User: An arginine on a helix of the target, 7-carboxy-7-deazaguanine synthase from a Gammaproteobacteria bacterium, faces both an aspartate and an arginine of this nanobody. What makes a design better here?

Target: MNISELFHSIQGEGHLTGKPMFFIRTQGCSVKCPIREVCDQPESLGFKGGTRYTPAELAALALAAVGPRGWVSITGGEPLEQSDFDELVIACRQADLFINVQTSGLKRVNAPWDWCTVSPKAPVAQLQLLFAQELKVVFTGQSLAVLTDYYQQFSASNYYLQPCWRDGGCNTQETLDKVYELNRLGMQWEFSAQWHKYLGVR

Starting nanobody: QVQLVESGGGLVQSGDSLRLSCTASGRTDGINRMGWYRQAPGKRRELVADITSGGSTLYADSVKGRFTISRDNTKDTVYLQMNSLKPEDTAVYYCNAGDPWRSASYWGKGTQVTVSS

The two are predicted to dock like this:
Amino acid sequence: MNISELFHSIQGEGHLTGKPMFFIRTQGCSVKCPIREVCDQPESLGFKGGTRYTPAELAALALAAVGPRGWVSITGGEPLEQSDFDELVIACRQADLFINVQTSGLKRVNAPWDWCTVSPKAPVAQLQLLFAQELKVVFTGQSLAVLTDYYQQFSASNYYLQPCWRDGGCNTQETLDKVYELNRLGMQWEFSAQWHKYLGVR
Amino acid sequence: QVQLVESGGGLVQSGDSLRLSCTASGRTDGINRMGWYRQAPGKRRELVADITSGGSTLYADSVKGRFTISRDNTKDTVYLQMNSLKPEDTAVYYCNAGDPWRSASYWGKGTQVTVSS
């Protein structure tokens, strides 16, 4: 797999916030994203760069960091674009690790992960993955209609709206106001912070 | 808190089929994945097949096209249909279940599969 970075930290976003994880950030994303210029990891978007690791090496590093029954988070650019993604899932299962996958939802892979987080970069009609444990939308000013379409057409146990970081700040209050608006209409949206940014951890 | 009971192992000839089953009991509400591992004498335990409650599957390359994993969520039971068995498939087969919420995994006691040439 082509890897942008590897690190041991806490999950700072969404439902798994606070869980210790070994993060495997893959290199490369073919998604044409309307928020590409505000992407938290712009260096991971290109297919050049990164370091080659085997799935077995990655699982061994994760096991050393978190121990058996610990968590690995597979994220990146778009981790589902890696040709050896399934081999990584096998290697992590062999090491008795729990698997979180973070993806745009534009590609589908038949792999038995424990927790999937979809952060859509496209309208719900274009997603190939329409089910996950959580949907986490980065709020860039999307309309009520767009957010309602996600809620109605994407099947998730948890729906999050997350503020967008731009030039050293974020749209926290606008995001909160939108959560209140959606929920006044009878939906069940939650707010997701990026706690690792406030705590100064990676 | 979770017990896994395997059944269906035995002695068969090369080319034969077997069906393994494993039933979970106890605190099963958090179990997402169930699967099969095997261990031949003098070898490390290896993943054979995995399945989630949603039906996503994963197979080791050595068994693809010959083995099929399936699951009945109403009975908390996983099945392994093993076709075209080879002497290399001889091992103790262990059921495994994972509960990501409790950060727990559970193992059965295993069932012997022996494939004679």

Reply: That is the target's Arg93, numbering sequentially along each chain rather than by an antibody scheme. All structures and binding effects here are predictions, not measurements. Each variant is compared with the parent, the best design so far.

User: What does Y59V do? The nanobody's Tyr59, in CDR2, only grazes the target's Ile90.

Reply: Predicted binding is about the same, so the parent stays. Valine makes no lasting contact, suggesting the ring contributes little.

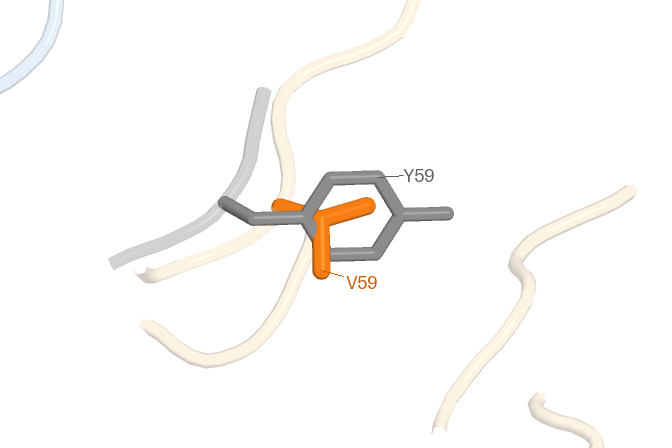
Y59V, with no target residue near enough to draw; close-ups show old side chains in gray, new ones in orange and target residues in blue. These views use one predicted model apiece and draw its polar contacts as dashes; only those that persist from model to model count as bonds in the text.

User: Asp50 in CDR2 forms a salt bridge with the target's Arg93 and touches Pro112. What about D50N?

Reply: Computed binding drops sharply, and no reliable complex emerges. Asparagine has a similar shape but no charge, so the salt bridge probably matters.

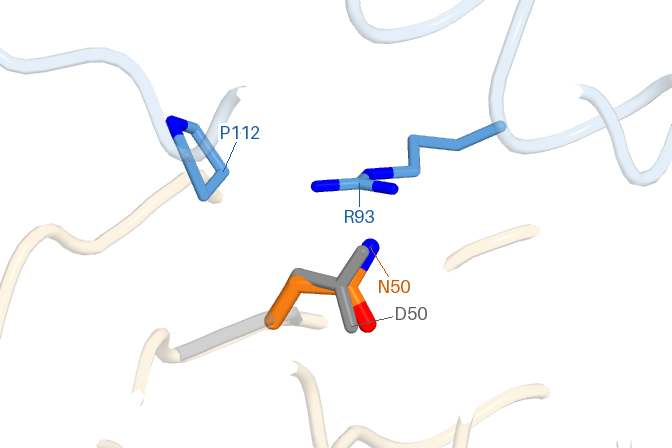
D50N laid onto the parent's pose, with target Arg93 and Pro112.

User: And R33P? Arg33 in CDR1 lies against the target's Phe98 and similarly charged Arg93, and forms salt bridges with Asp96 and Asp114.

Reply: It ranks far worse, with the nanobody's placement uncertain. Proline lacks the reach and charge to engage those aspartates, and may also distort the loop.

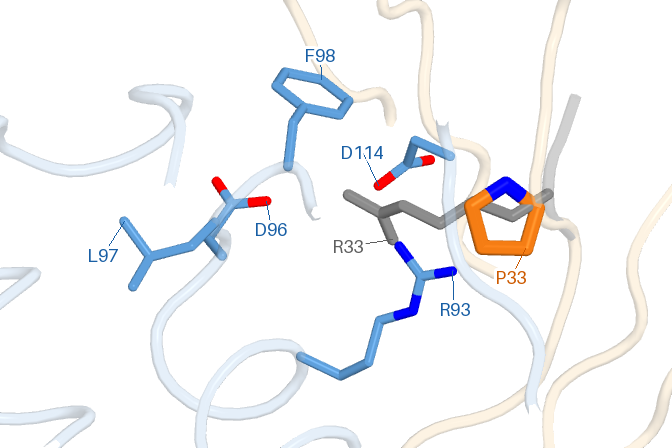
R33P laid onto the parent's pose, with target Arg93, Asp96, Phe98 and Asp114.

User: Ser103 in CDR3 brushes the target's Arg69, Trp71 and Phe98. How does S103D fare?

Reply: It comes out level in the prediction and is not kept. Aspartate gains a salt bridge to the target's Lys19 and a hydrogen bond to Trp71, perhaps offset by the cost of shedding water.

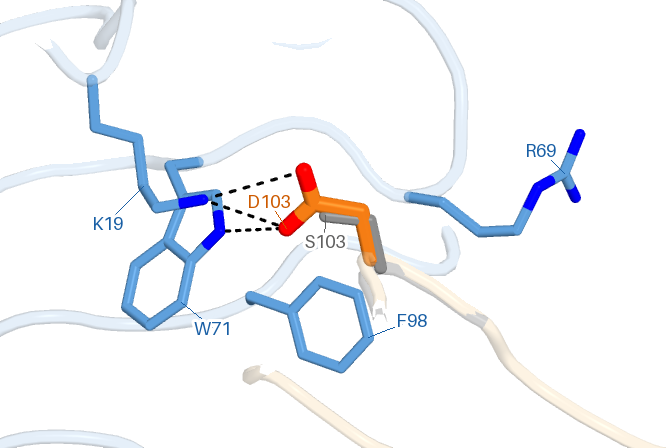
S103D with target Lys19, Arg69, Trp71 and Phe98.

User: What about S105D? Ser105, also in CDR3, rests against the target's Arg69 and hydrogen-bonds to Asp96.

Reply: Predicted binding is much weaker, and the binding arrangement is unresolved. Aspartate is larger than serine and would likely repel the target's Asp96.

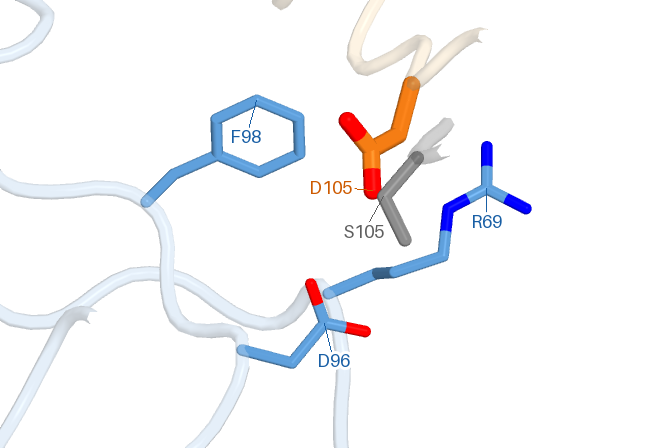
S105D with target Arg69, Asp96 and Phe98.

User: And S105H, replacing that same partner of Arg69 and Asp96?

Reply: This falls far behind in the prediction, again without a dependable structure. Since histidine is not acidic, the two variants together suggest a need for a small hydrogen-bond donor.

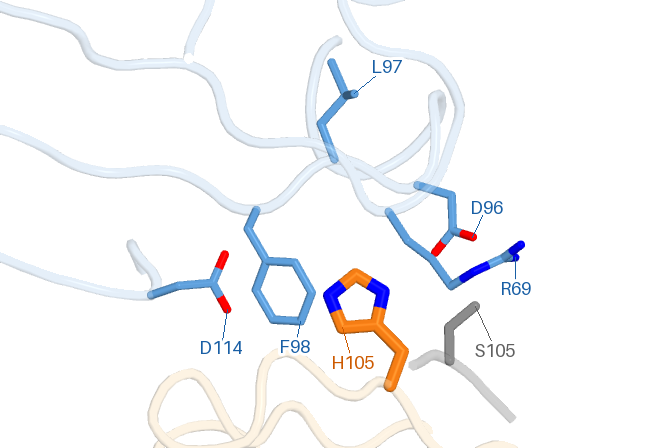
S105H with target Arg69, Asp96 and Phe98.

User: Pro100 in CDR3 nestles against the target's Trp71, Phe98 and Asp114. What does P100F do?

Reply: It is predicted to bind far worse, with no trustworthy placement. Phenylalanine may be too bulky, or the loop may need proline's rigidity.

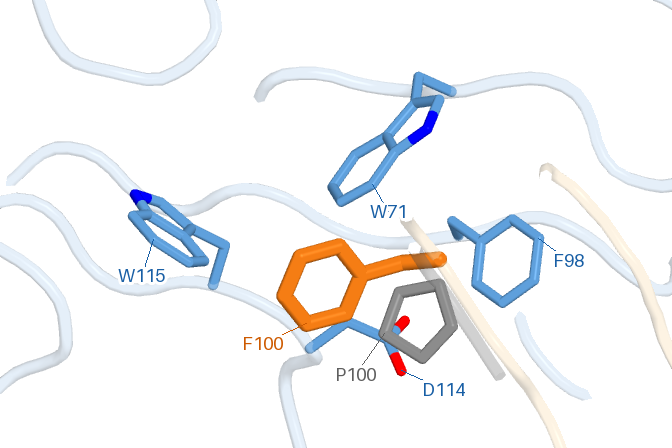
P100F with target Trp71, Phe98, Asp114 and Trp115.

User: How does R33E fare, given Arg33's contacts with the target's Arg93, Phe98, Asp96 and Asp114?

Reply: Computed binding goes down steeply, and the complex is poorly defined. Glutamate could complement Arg93 but would face the aspartates. As with proline, losing the long, positive side chain seems costly.

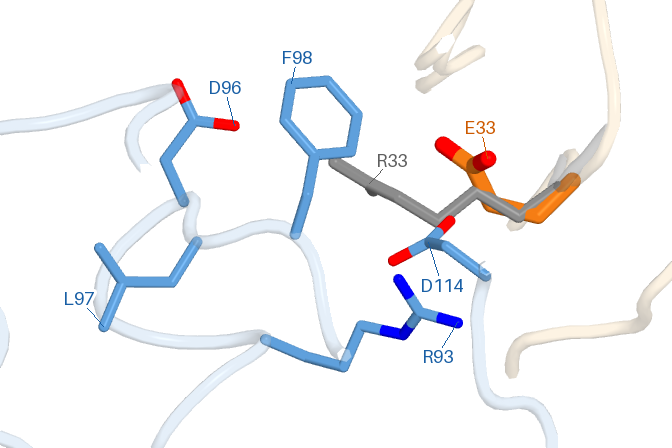
R33E laid onto the parent's pose, with target Arg93, Asp96, Phe98 and Asp114.

User: Leu58 in CDR2 covers the target's Val89, Ile90 and Pro112. What about L58T?

Reply: The variant ranks far worse and finds no convincing position on the target. Smaller and more polar, threonine probably covers this hydrophobic patch poorly.

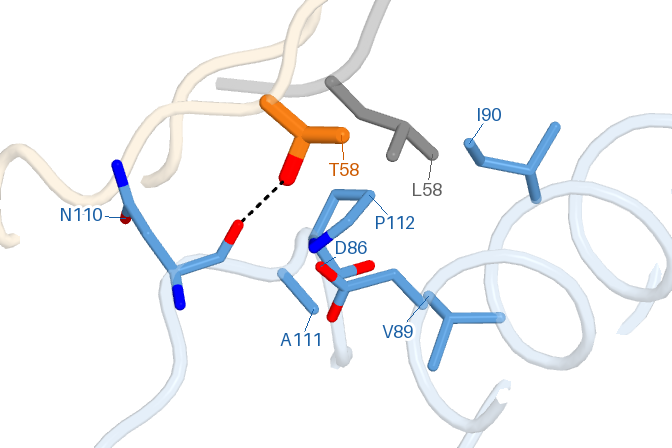
L58T with target Val89, Ile90 and Pro112.

User: And T52N? Thr52 in CDR2 leans on the target's Pro112.

Reply: Predicted binding is stronger, making this the new parent. Asn52 keeps the Pro112 contact and hydrogen-bonds to the backbone of the target's Trp113, which its longer side chain may reach more easily. The nanobody's Asn32 also gains a hydrogen bond to Asp114, and its Ser56 a contact with Ala111.

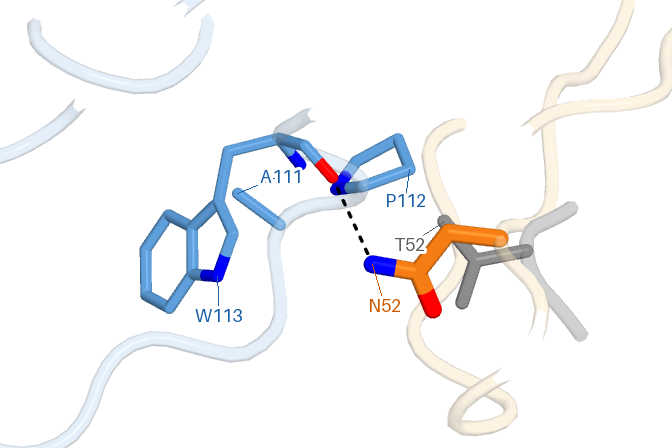
T52N with target Ala111, Pro112 and Trp113.

User: What does P100Y do where proline meets the target's Trp71, Phe98 and Asp114?

Reply: It comes out far behind in the prediction. Tyrosine touches Trp71 and Trp115 instead. The nanobody's Arg33 loses its Asp96 salt bridge and Phe98 contact, and its Asn32 loses the bond to Asp114. New contacts, from Arg33 to the target's Asp114 and Ser103 to its Trp71, apparently cannot compensate. Like phenylalanine, tyrosine may crowd the site or reshape the loop.

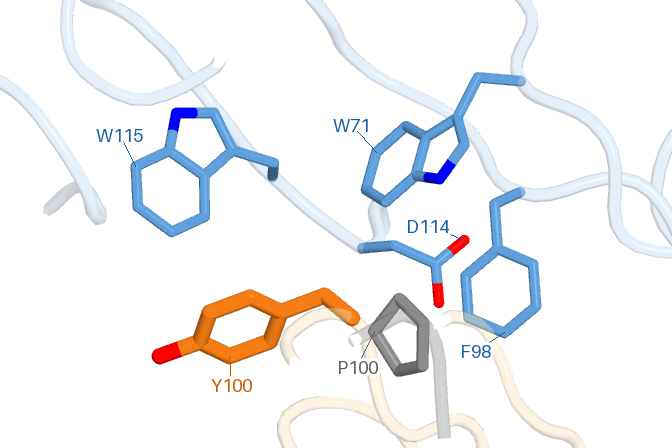
P100Y with target Trp71, Phe98, Asp114 and Trp115.

User: Asp99 in CDR3 only skims the target's Phe98. How about D99E?

Reply: It ranks worse. Glutamate makes the same marginal contact, so direct contacts do not explain the result. The nanobody's Asn32 loses a hydrogen bond to the target's Trp113 backbone, hinting at an indirect effect.

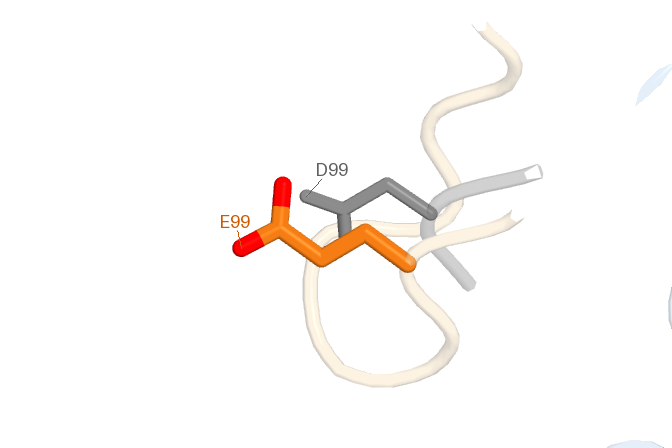
D99E, with no target residue near enough to draw.

User: Ser56 in CDR2 hydrogen-bonds to the target's Asn110 and touches both it and Ala111. What about S56M?

Reply: Computed binding goes up, and the substitution joins T52N in the parent. Methionine gives up the hydrogen bond but stretches along the target's loop from Asn110 to Trp113. That broader nonpolar coverage probably outweighs the loss.

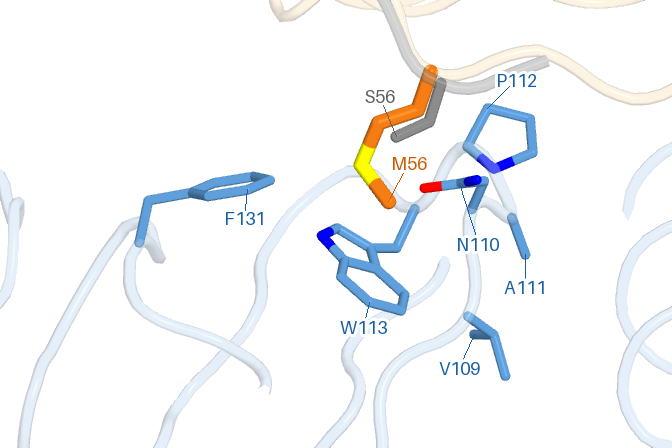
S56M with target Asn110, Ala111, Pro112 and Trp113.

User: And L58I? Leu58 now contacts the target's Asp86 as well as Val89, Ile90 and Pro112.

Reply: This comes out ahead in the prediction and is carried forward. Isoleucine has the same partners, so the contacts alone do not explain the gain. Its different branching may fit more snugly while preserving the hydrophobic bulk threonine lacks.

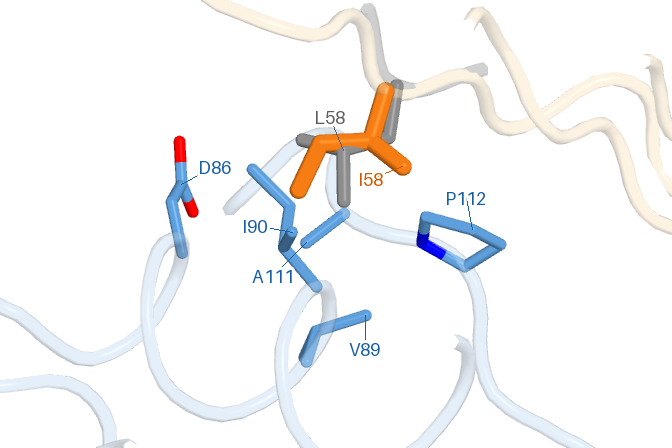
L58I with target Asp86, Val89, Ile90 and Pro112.

User: Met56 spans the target's Asn110, Ala111, Pro112 and Trp113. How does M56V fare?

Reply: Predicted binding is far weaker. Valine no longer reaches Trp113. The nanobody also loses backbone hydrogen bonding between its Thr57 and the target's Asn110, and Asn32's bond to the Trp113 backbone. With serine also behind methionine, length seems to matter, beyond hydrophobicity alone.

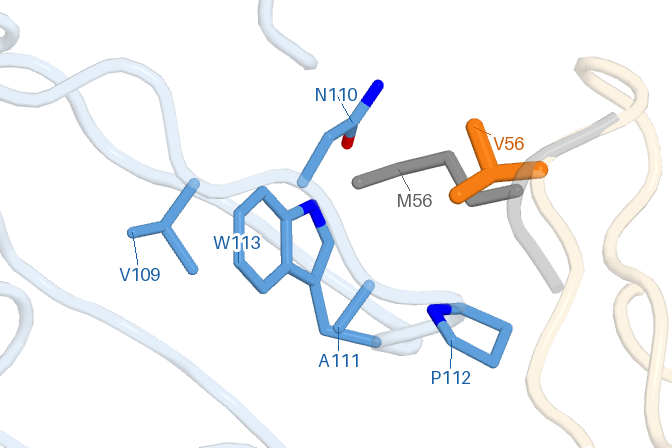
M56V with target Asn110, Ala111, Pro112 and Trp113.

User: What does I58E do where isoleucine meets the target's Asp86, Val89, Ile90 and Pro112?

Reply: The variant is predicted to bind much worse. Glutamate loses Val89 and puts negative charge beside Asp86, a likely mismatch on this mostly hydrophobic patch. The nanobody's Met56 loses Pro112 and its Thr57 loses the backbone bond to Asn110, though its Asn32 and Arg33 gain interactions with the target's Asp114.

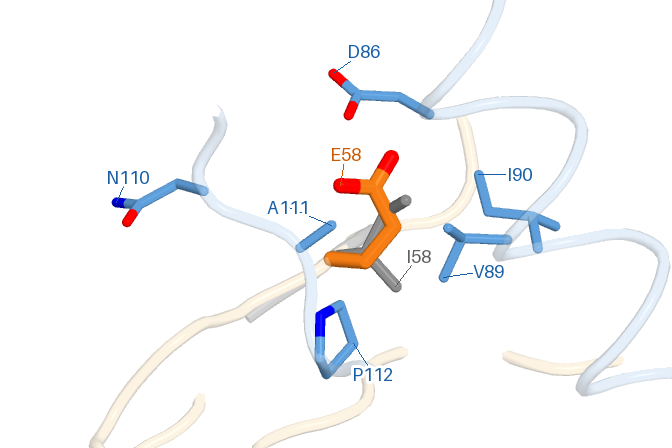
I58E with target Asp86, Val89, Ile90 and Pro112.

User: Which design is best overall?

Reply: T52N/S56M/L58I, with all its substitutions in CDR2, ranks far better than the start and has a confidently predicted interface.

Final nanobody: QVQLVESGGGLVQSGDSLRLSCTASGRTDGINRMGWYRQAPGKRRELVADINSGGMTIYADSVKGRFTISRDNTKDTVYLQMNSLKPEDTAVYYCNAGDPWRSASYWGKGTQVTVSS

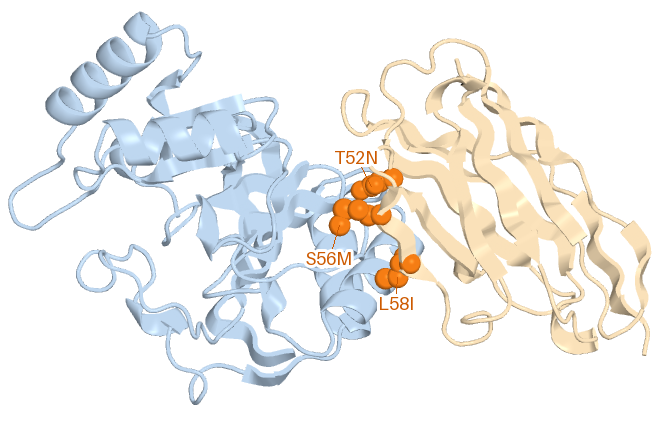
The final complex, with the target pale blue, the nanobody pale orange and the substituted side chains as orange spheres.

User: What does this target want from a binder?

Reply: The predictions favor complementary charges: the binder's Asp50 against the target's Arg93, and its long, positive Arg33 reaching Asp96. Along the target's loop from Asn110 to Trp113, they favor asparagine at binder position 52 to bond with the backbone and a long, flexible methionine at 56. Position 58 suits a bulky aliphatic residue over the target's Val89, Ile90 and Pro112, with isoleucine the best tried. In CDR3, they favor compact Pro100 against the target's Trp71 and Phe98, and small Ser105 bonding to Asp96.

The binder's Trp101 and framework residues Tyr37, Arg45 and Leu47 also make contact but are untested, while positions 59 and 103 tolerate the substitutions tried. The predictions argue against removing the charges at 33 or 50, aromatic rings at 100, larger side chains at 99 or 105, valine at 56, and polar or acidic residues at 58.